Biochemist: The target is a response regulator from an Acidimicrobiia bacterium: MEAADQSLMNAAPLVLVIEDSPVVQHLLRATLTPMGVGLLFAGDGETGLELARAHVPEVITLDIGLPGINGWGVLAEVRSAPATAGIGVIVLTAHVQKSMEIAAVEGGADGFITKPFRPQDLRAEVGGLLDRRSVFAPIS

The starting antibody Fv, numbered sequentially along each chain, is: VH: QVQLQQSGADLVRPGASVKLSCTASGFKVRDYFIHWVKQRPEQGLEWIGRIMTEFGLLKYAPKFQDKATLTADTSSNTAYLQLSSLTSEDTAVYYCGRLYPEASWGQGTTLTVSS VL: DIVMTQSQKLMSTSVGDRVSITCKASQIIYDNVAWYQQKPGQSPKPLIYLASKRHTGVPDRFTGSGSGTDFTLTINNVQSDDLADYFCLQERSVQRTFGAGTKLELK

Folding the sequences together gives this model.
């Protein structure tokens, strides 16, 4: 195996969490850490977009209720740029309205989870997207 | 049961504006995206944009950014496509559609721009 | 923009045949592809969504396959009513883009 190939094999899959609530960030860290993924956190949409562009994570968990550039704007920006358009996006929301699901799906989200969520459900969604990308299998 | 009824064929002069309508039944336009598409015989289907008023979500394709204006009136359950500064290139059939959860298209409106 | 390419503009077939129509995306769109049928003077009729799922009322002789960038609509046991234009639509990005279409006609 060539040295460049070995360095690629050492990289853990990367998940970016875009969430303004420190409490929810802590919950997401506790939920996702057992999966063996690398984690990045952004407290707002602009920071989230900067990290998405810089690191091109395999998955983004996106809280739609962000201050500033709202979560719909973040989703649209991720999908409009070729470099980030392939990133898996799971939308998290406190609302169960049909219109929220429609906005997420037609905005290009790959998953939609309402808060509060069970940790196993979030892991299943993240793991499913990682498996679809052939980079990581979920650890239950 | 889900239906989109579009306004009838229209003949307009170059330089004018026109407003095409798309009235929904079986769902509320406020809560869904209504998409608009232009079709010319030799140029296929071109996406113009989409609107959902519930969250103020509105997007245009770059080609139509200065040509089209999308609006909706929730009281009449009707979406609108306004086209400005009409030229012969705007002669086409225009469709409205709801693409999710199941796709449903209006019957199309033929617009002819002619002197 | 995500470009959807249907390399064949016209395909000739016979009733009872199996036909495959292809569509290639300019970037990975996973399974975010829909297929449409259109006959002259009619609005587009949805056939397939999410690359492989049939729309309500679509016969099972229409199947969709593929993921990533390469997608195929297959029509088994072609009938005269299936002679139409067929086009793909990507739904990965907010800005939707269509393939230019493939016309299916009788030999």
């Amino acid at each position: 195996m060539e040295a460049a190939d070995q360095s690629l094999m050492n990289a853990a899959p990367l998940v970016l969490v875009i969430e303004d609530s420190p409490v929810v960030q802590h919950l997401l860290r506790a939920t996702l850490t057992p999966m063996g993924v690398g984690l990045l956190f952004a407290g707002d949409g602009e920071t989230g977009l900067e990290l998405a562009r810089a690191h091109v994570p395999e998955v983004i968990t996106l809280d739609i209720g962000l201050p500033g550039i709202n979560g719909w704007g973040v989703l649209a920006e991720v999908r409009s740029a070729p470099a980030t358009a392939g990133i898996g996006v799971i939308v998290l929301t406190a609302h169960v309205q049909k219109s929220m699901e429609i906005a997420a799906v037609e905005g290009g989200a790959d998953g939609f989870i309402t808060k509060p969520f069970r940790p196993q459900d979030l892991r299943a969604e993240v793991g499913g997207l990682l498996d679809r990308r052939s980079v990581f299998a979920p650890i239950s | 049961q889900v239906q989109l009824q579009q306004s009838g064929a229209d003949l307009v002069r170059p330089g004018a504006s026109v407003k095409l309508s798309c009235t929904a039944s079986g769902f509320k336009v406020r809560d869904y995206f209504i998409h608009w598409v232009k079709q010319r015989p030799e140029q296929g289907l071109e996406w113009i944009g989409r609107i959902m008023t519930e969250f103020g979500l509105l997007k245009y394709a770059p080609k139509f950014q200065d040509k089209a204006t999308l609006t909706a009136d929730t009281s009449s359950n009707t979406a609108y496509l306004q086209l400005s500064s009409l030229t012969s290139e705007d002669t086409a059939v225009y469709y409205c559609g709801r693409l999710y959860p199941e796709a449903s298209w209006g019957q199309g409106t033929t617009l002819t721009v002619s002197s | 923009d995500i470009v959807m390419t249907q390399s064949q503009k016209l395909m000739s077939t016979s009733v009872g045949d199996r036909v495959s129509i292809t569509c290639k995306a300019s970037q990975i769109i996973y399974d975010n592809v829909a297929w449409y049928q259109q006959k002259p003077g009619q609005s587009p009729k949805p056939l397939i969504y999410l690359a492989s799922k049939r729309h309500t009322g679509v016969p099972d002789r229409f199947t969709g396959s593929g993921s990533g960038t390469d997608f195929t609509l297959t029509i088994n046991n072609v009938q005269s009513d299936d002679l139409a234009d067929y086009f793909c639509l990507q739904e990965r990005s907010v800005q939707r883009t269509f393939g230019a279409g493939t016309k299916l006609e009788l030999k």

Structural biologist: The interfaces are predicted, and every change in binding is computed from them rather than measured.

Biochemist: Light-chain S93 rests against target R79. Is it true, as my colleague thinks, that the S93Q mutant binds more poorly than the starting design?

Structural biologist: No, predicted binding is comparable. Glutamine keeps that contact and adds a hydrogen bond to the R79 backbone, apparently to little benefit. The starting design remains the parent.

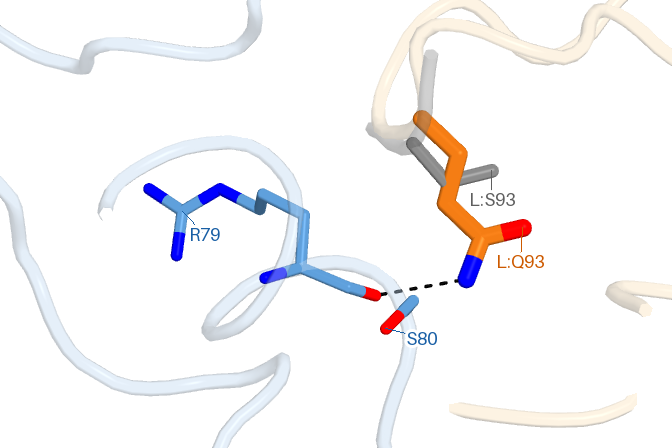
Light-chain S93Q beside target R79 and S80, with the old side chain gray, the new one orange and target residues blue. The close-ups each come from a single predicted structure, whose polar contacts are dashed; the description keeps to bonds found in a majority of the models.

Biochemist: Light-chain R96 forms a salt bridge with target E106 and hydrogen-bonds to its backbone. What's the effect of R96Y?

Structural biologist: Negative, and strongly so in the prediction. The mutant has no reliable placement on the target. Tyrosine lacks the positive charge that pairs with E106, which probably removes an anchor. R96 stays.

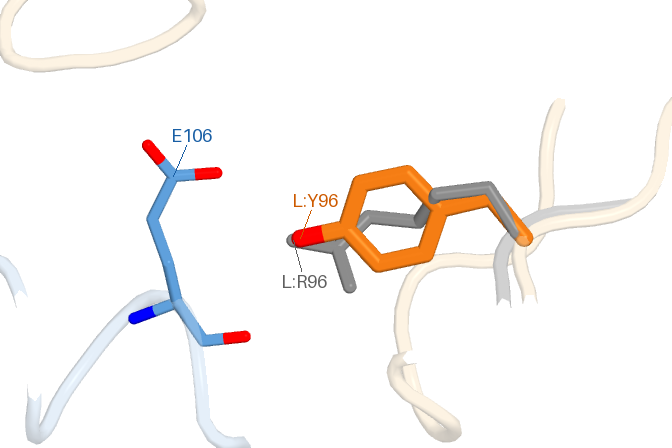
Light-chain R96Y overlaid on the parent's pose, with target E106.

Biochemist: Heavy-chain F55 lies against target S99, M100 and A103. Is the interaction likely to be reinforced by heavy-chain F55R together with light-chain R96H, at the E106 contact?

Structural biologist: No, it is predicted to be badly undermined, and neither substitution is kept. No convincing complex emerges. Histidine, shorter and mostly neutral, probably cannot replace the salt bridge, but putting a charge at heavy-chain 55 could also contribute.

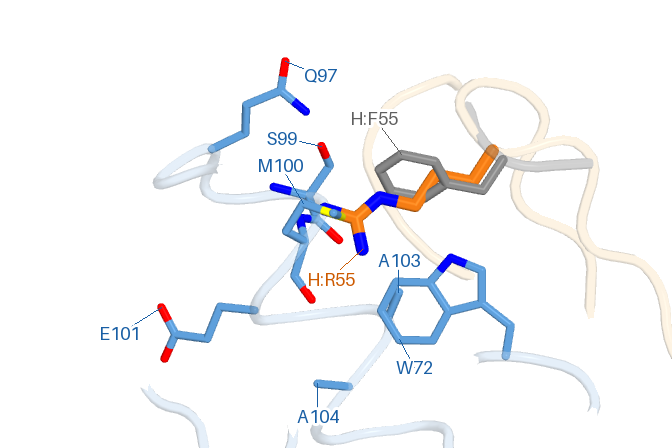
Heavy-chain F55R overlaid on the parent's pose, among target residues including S99, M100 and A103.

Biochemist: Light-chain Y30 hydrogen-bonds to target R133 and the G86 backbone, while light-chain V94 contacts target A76 and G107. True or false: the mutant with Y30K and V94A binds less tightly than the parent.

Structural biologist: False; it is predicted to bind more tightly and becomes the parent. K30 trades the tyrosine's contacts for a salt bridge with target D110, despite sitting near the positive target R132. A94 only grazes target E106 and G107. Light-chain Q27 now meets target P82, while some contacts elsewhere disappear. The salt bridge is a plausible reason, but neither substitution is tested alone.

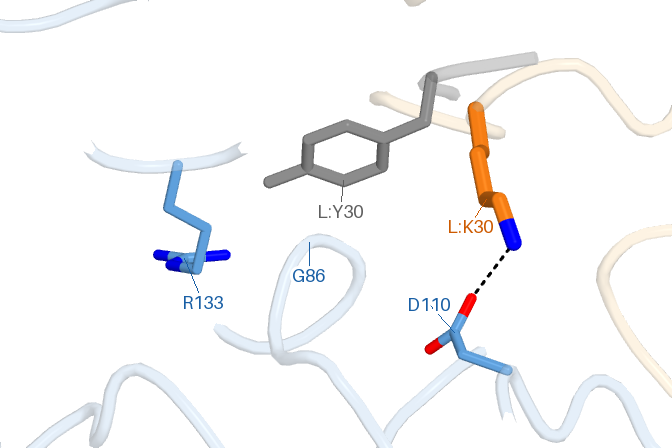
Light-chain Y30K with target G86, D110 and R133.

Biochemist: Heavy-chain E54 hydrogen-bonds to target Q97 and touches S99. Does the E54Y mutant show enhanced affinity over the parent?

Structural biologist: No, computed affinity is comparable, so E54 stays. Tyrosine makes the same two contacts, which suggests that the negative charge is not essential here.

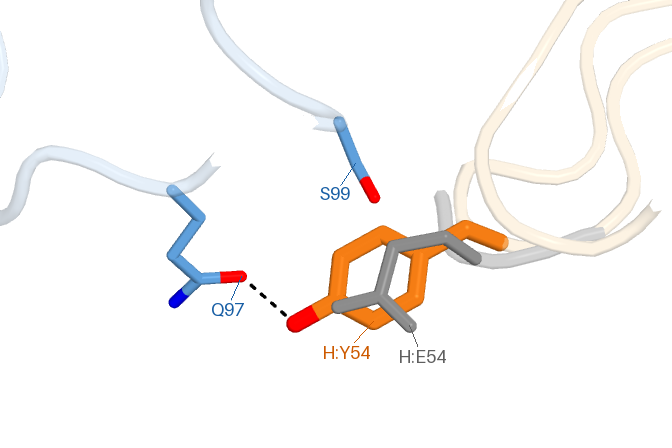
Heavy-chain E54Y with target Q97 and S99.

Biochemist: Heavy-chain Y32 leans on target I102, and heavy-chain L57 on target W72. My colleague thinks Y32L with L57S binds more poorly than the parent. What is your opinion?

Structural biologist: The prediction agrees, by a wide margin, and the pair is dropped. There is no dependable arrangement to inspect. Serine may leave the tryptophan without a hydrophobic partner, or branched leucine may fit poorly at 32; this mutant cannot separate the two.

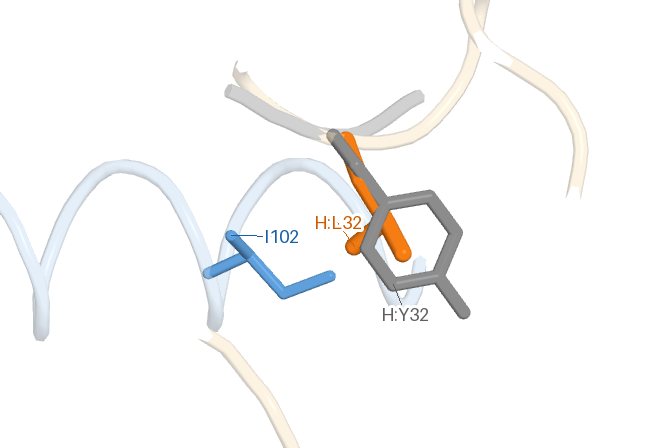
Heavy-chain Y32L overlaid on the parent's pose, with target I102.

Biochemist: Next to heavy-chain Y32 and its I102 contact, heavy-chain F33 covers target A103 and E106. What's the effect of Y32E with F33W?

Structural biologist: Negative, with a large predicted loss, so the parent stands. The model finds no trustworthy binding mode. Tryptophan may be too bulky against the target helix, and a new glutamate may be unwelcome near that helix's acidic residues.

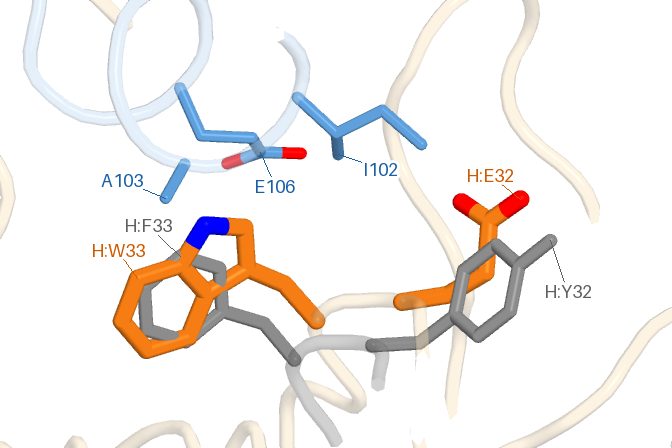
Heavy-chain F33W and Y32E with target I102, A103 and E106.

Biochemist: Heavy-chain D31 sits against target S99. Is D31E likely to reinforce the interaction?

Structural biologist: No, the prediction leaves it about as is. The longer side chain keeps its charge and only brushes target S99 and I102. Heavy-chain E54 gains a hydrogen bond to S99, seemingly worth little, and the substitution is not adopted here.

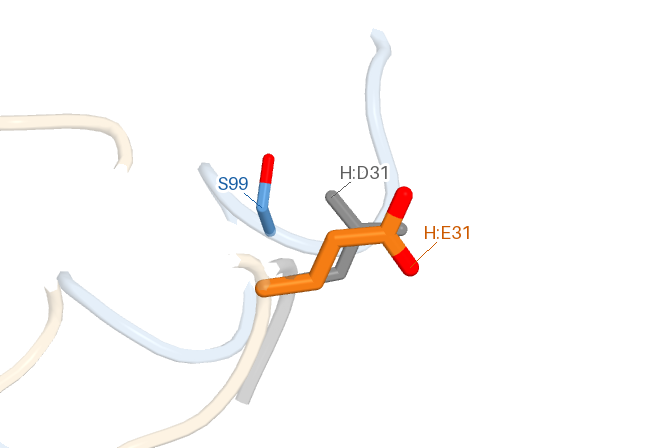
Heavy-chain D31E with target S99.

Biochemist: Heavy-chain L57 contacts target W72, and heavy-chain L99 scarcely reaches target E106. True or false: L57M with L99H binds less tightly than the parent.

Structural biologist: False; modelled binding is roughly equal, and the parent is unchanged. Methionine keeps the W72 contact and reaches target A103, while histidine stays marginal. Another flexible hydrophobic side chain seems acceptable at 57.

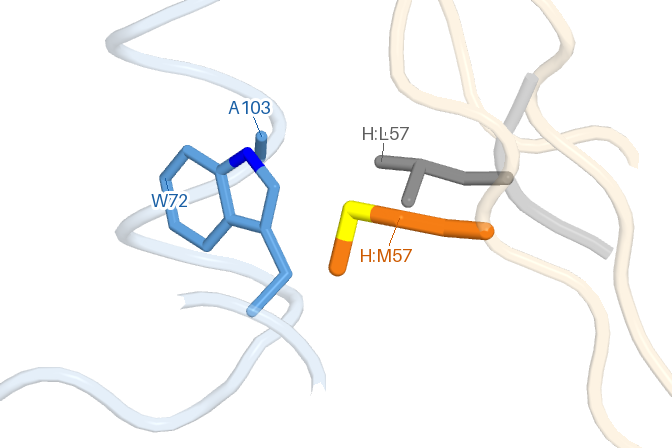
Heavy-chain L57M with target W72 and A103.

Biochemist: Does heavy-chain Y32S, replacing the ring that lies on target I102, enhance affinity?

Structural biologist: No, predicted affinity is comparable, and Y32 stays. Serine hardly meets I102, but heavy-chain F33 picks up that contact, and heavy-chain E54 and Y100 gain hydrogen bonds, perhaps compensating. The ring thus looks dispensable. That shifts suspicion toward L57S and F33W in the earlier pairs, although leucine or glutamate at 32 need not behave like serine.

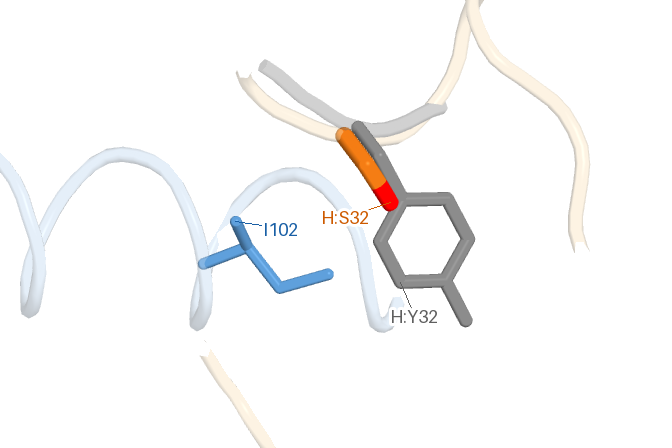
Heavy-chain Y32S with target I102.

Biochemist: Heavy-chain D31 touches target S99, and heavy-chain F33 touches target A103 and E106. Is my colleague right that D31Y with F33E binds more poorly than the parent?

Structural biologist: Yes, far more poorly in the prediction, and both are discarded. The antibody cannot be placed with confidence. Replacing an aromatic ring with a carboxylate beside E106 could cost packing and add repulsion, though D31Y may share the blame.

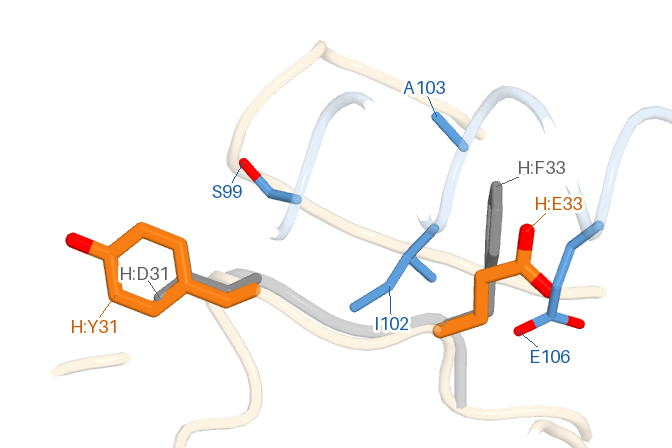
Heavy-chain F33E and D31Y overlaid on the parent's pose, with target S99, I102, A103 and E106.

Biochemist: Light-chain N32 has no consistent contact with the target. What's the effect, of light-chain N32R together with heavy-chain D31E, at the S99 contact?

Structural biologist: Positive, by the prediction, and this mutant becomes the parent. Arginine reaches the backbone of target V105 and A109 and hydrogen-bonds to both, while E31 again just skims the surface. Since D31E alone is neutral in the same background, the gain probably comes from the arginine, whose long side chain can reach carbonyls that asparagine cannot.

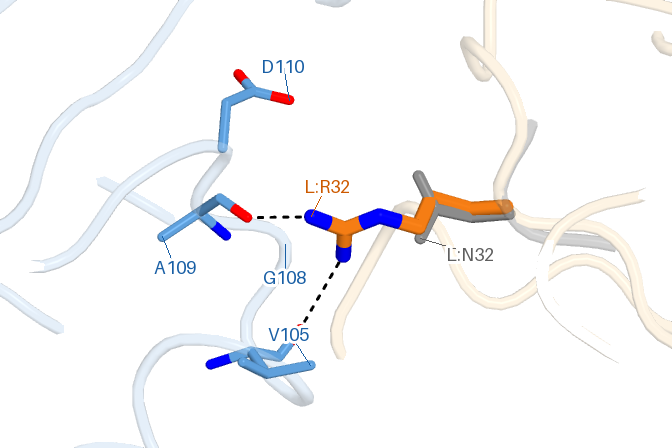
Light-chain N32R with target V105, G108, A109 and D110.

Biochemist: Heavy-chain Y100 spans target I102, V105 and E106, and light-chain S93 now lightly touches target R79 and E106. Is the interaction likely to be reinforced by Y100R with S93A?

Structural biologist: No, it is predicted to be undermined, so neither is kept. R100 retains only the E106 contact, and A93 is as peripheral as the serine. Losing the ring's cover over hydrophobic I102 and V105 is the likelier cause, though it is not isolated.

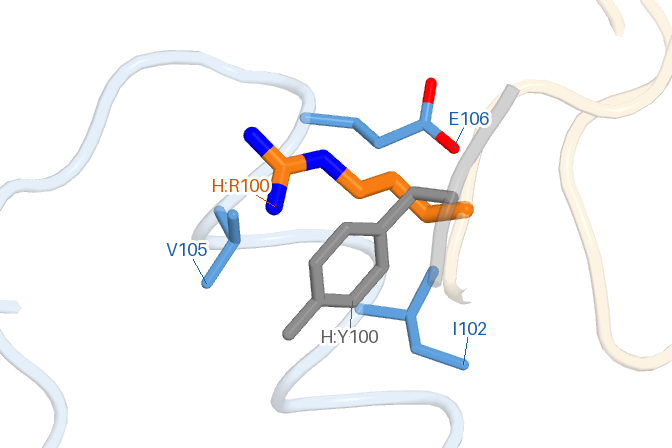
Heavy-chain Y100R with target I102, V105 and E106.

Biochemist: Heavy-chain F55 rests on target S99 and M100 in this parent. True or false: the F55L mutant binds less tightly.

Structural biologist: False; it is computed to bind more tightly and becomes the parent. Leucine keeps both contacts, heavy-chain E54 settles against S99, and heavy-chain E31 gains a salt bridge with target K98. A smaller hydrophobic side chain may let the neighboring loops seat better.

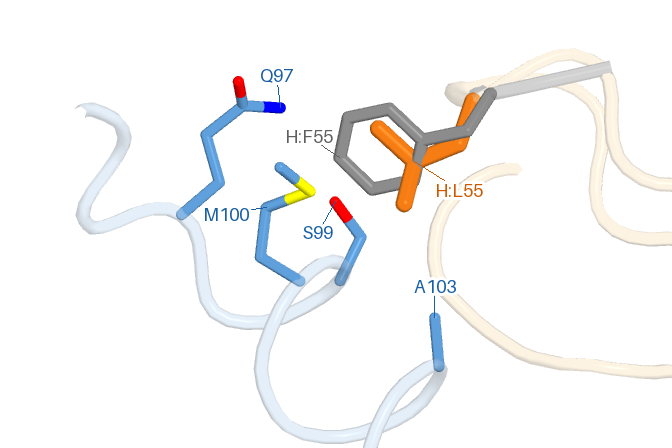
Heavy-chain F55L with target Q97, S99, M100 and A103.

Biochemist: Heavy-chain Y32 now hydrogen-bonds to target K98 and contacts I102, and light-chain R96 still pairs with target E106. Does Y32D with R96G show enhanced affinity over the parent?

Structural biologist: No, predicted affinity is greatly diminished, and the parent is retained. No credible complex is found. Glycine offers nothing to E106, which fits the other losses involving R96, although aspartate at heavy-chain 32 may add to the damage.

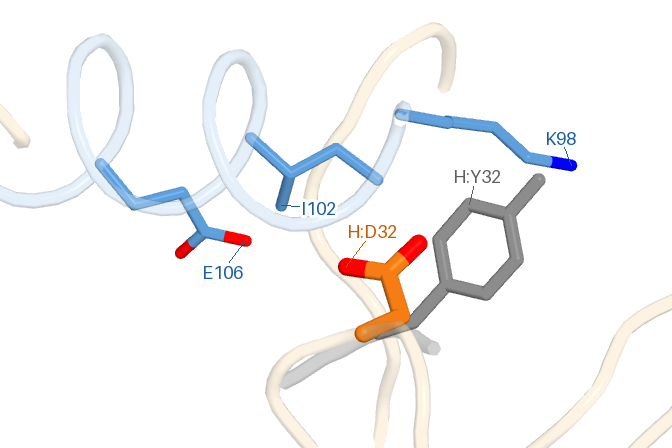
Heavy-chain Y32D overlaid on the parent's pose, with target K98, I102 and E106.

Biochemist: Which design comes out best overall?

Structural biologist: The one carrying heavy-chain D31E and F55L with light-chain Y30K, N32R and V94A. It is predicted to bind far better than the start, with a confidently modelled interface: VH: QVQLQQSGADLVRPGASVKLSCTASGFKVREYFIHWVKQRPEQGLEWIGRIMTELGLLKYAPKFQDKATLTADTSSNTAYLQLSSLTSEDTAVYYCGRLYPEASWGQGTTLTVSS VL: DIVMTQSQKLMSTSVGDRVSITCKASQIIKDRVAWYQQKPGQSPKPLIYLASKRHTGVPDRFTGSGSGTDFTLTINNVQSDDLADYFCLQERSAQRTFGAGTKLELK

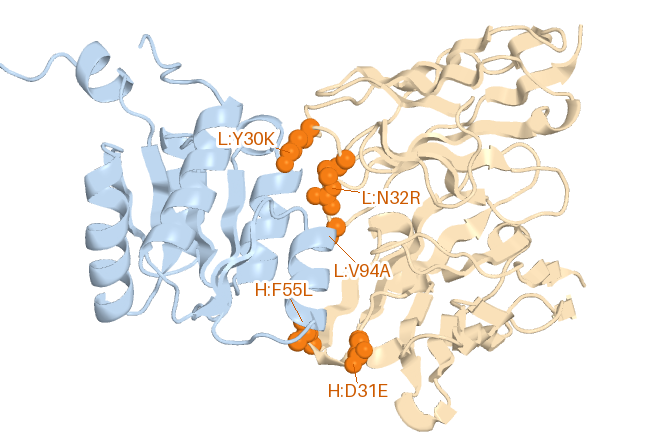
The final complex, with the target pale blue, the binder pale orange and side chains that differ from the start as orange spheres.

Biochemist: What does this target want from a binder?

Structural biologist: The predictions favor positive charges and hydrogen-bond donors around target E106 and D110. Light-chain R96 is the best-supported anchor, holding E106 alongside heavy-chain H35 and R50. Light-chain K30 and R92 pair with D110, and a long donor at light-chain 32 reaches the target backbone at V105.

Along the target helix from K98 to E106, they favor hydrophobic cover from the heavy chain: phenylalanine at 33, tyrosine at 100, and leucine over phenylalanine at 55. Leucine or methionine suits heavy-chain 57, against target W72. The evidence for 33, 57 and 100 comes only from paired substitutions.

Heavy-chain 31, 32 and 54 and light-chain 93 each accept at least one alternative with little predicted change, so an extra contact alone is no promise of a gain. Above all, the predictions argue against replacing light-chain R96. More tentatively, they disfavor extra bulk or negative charge at heavy-chain 33, a small polar residue at heavy-chain 57, and arginine in place of the hydrophobic contacts at heavy-chain 55 or 100.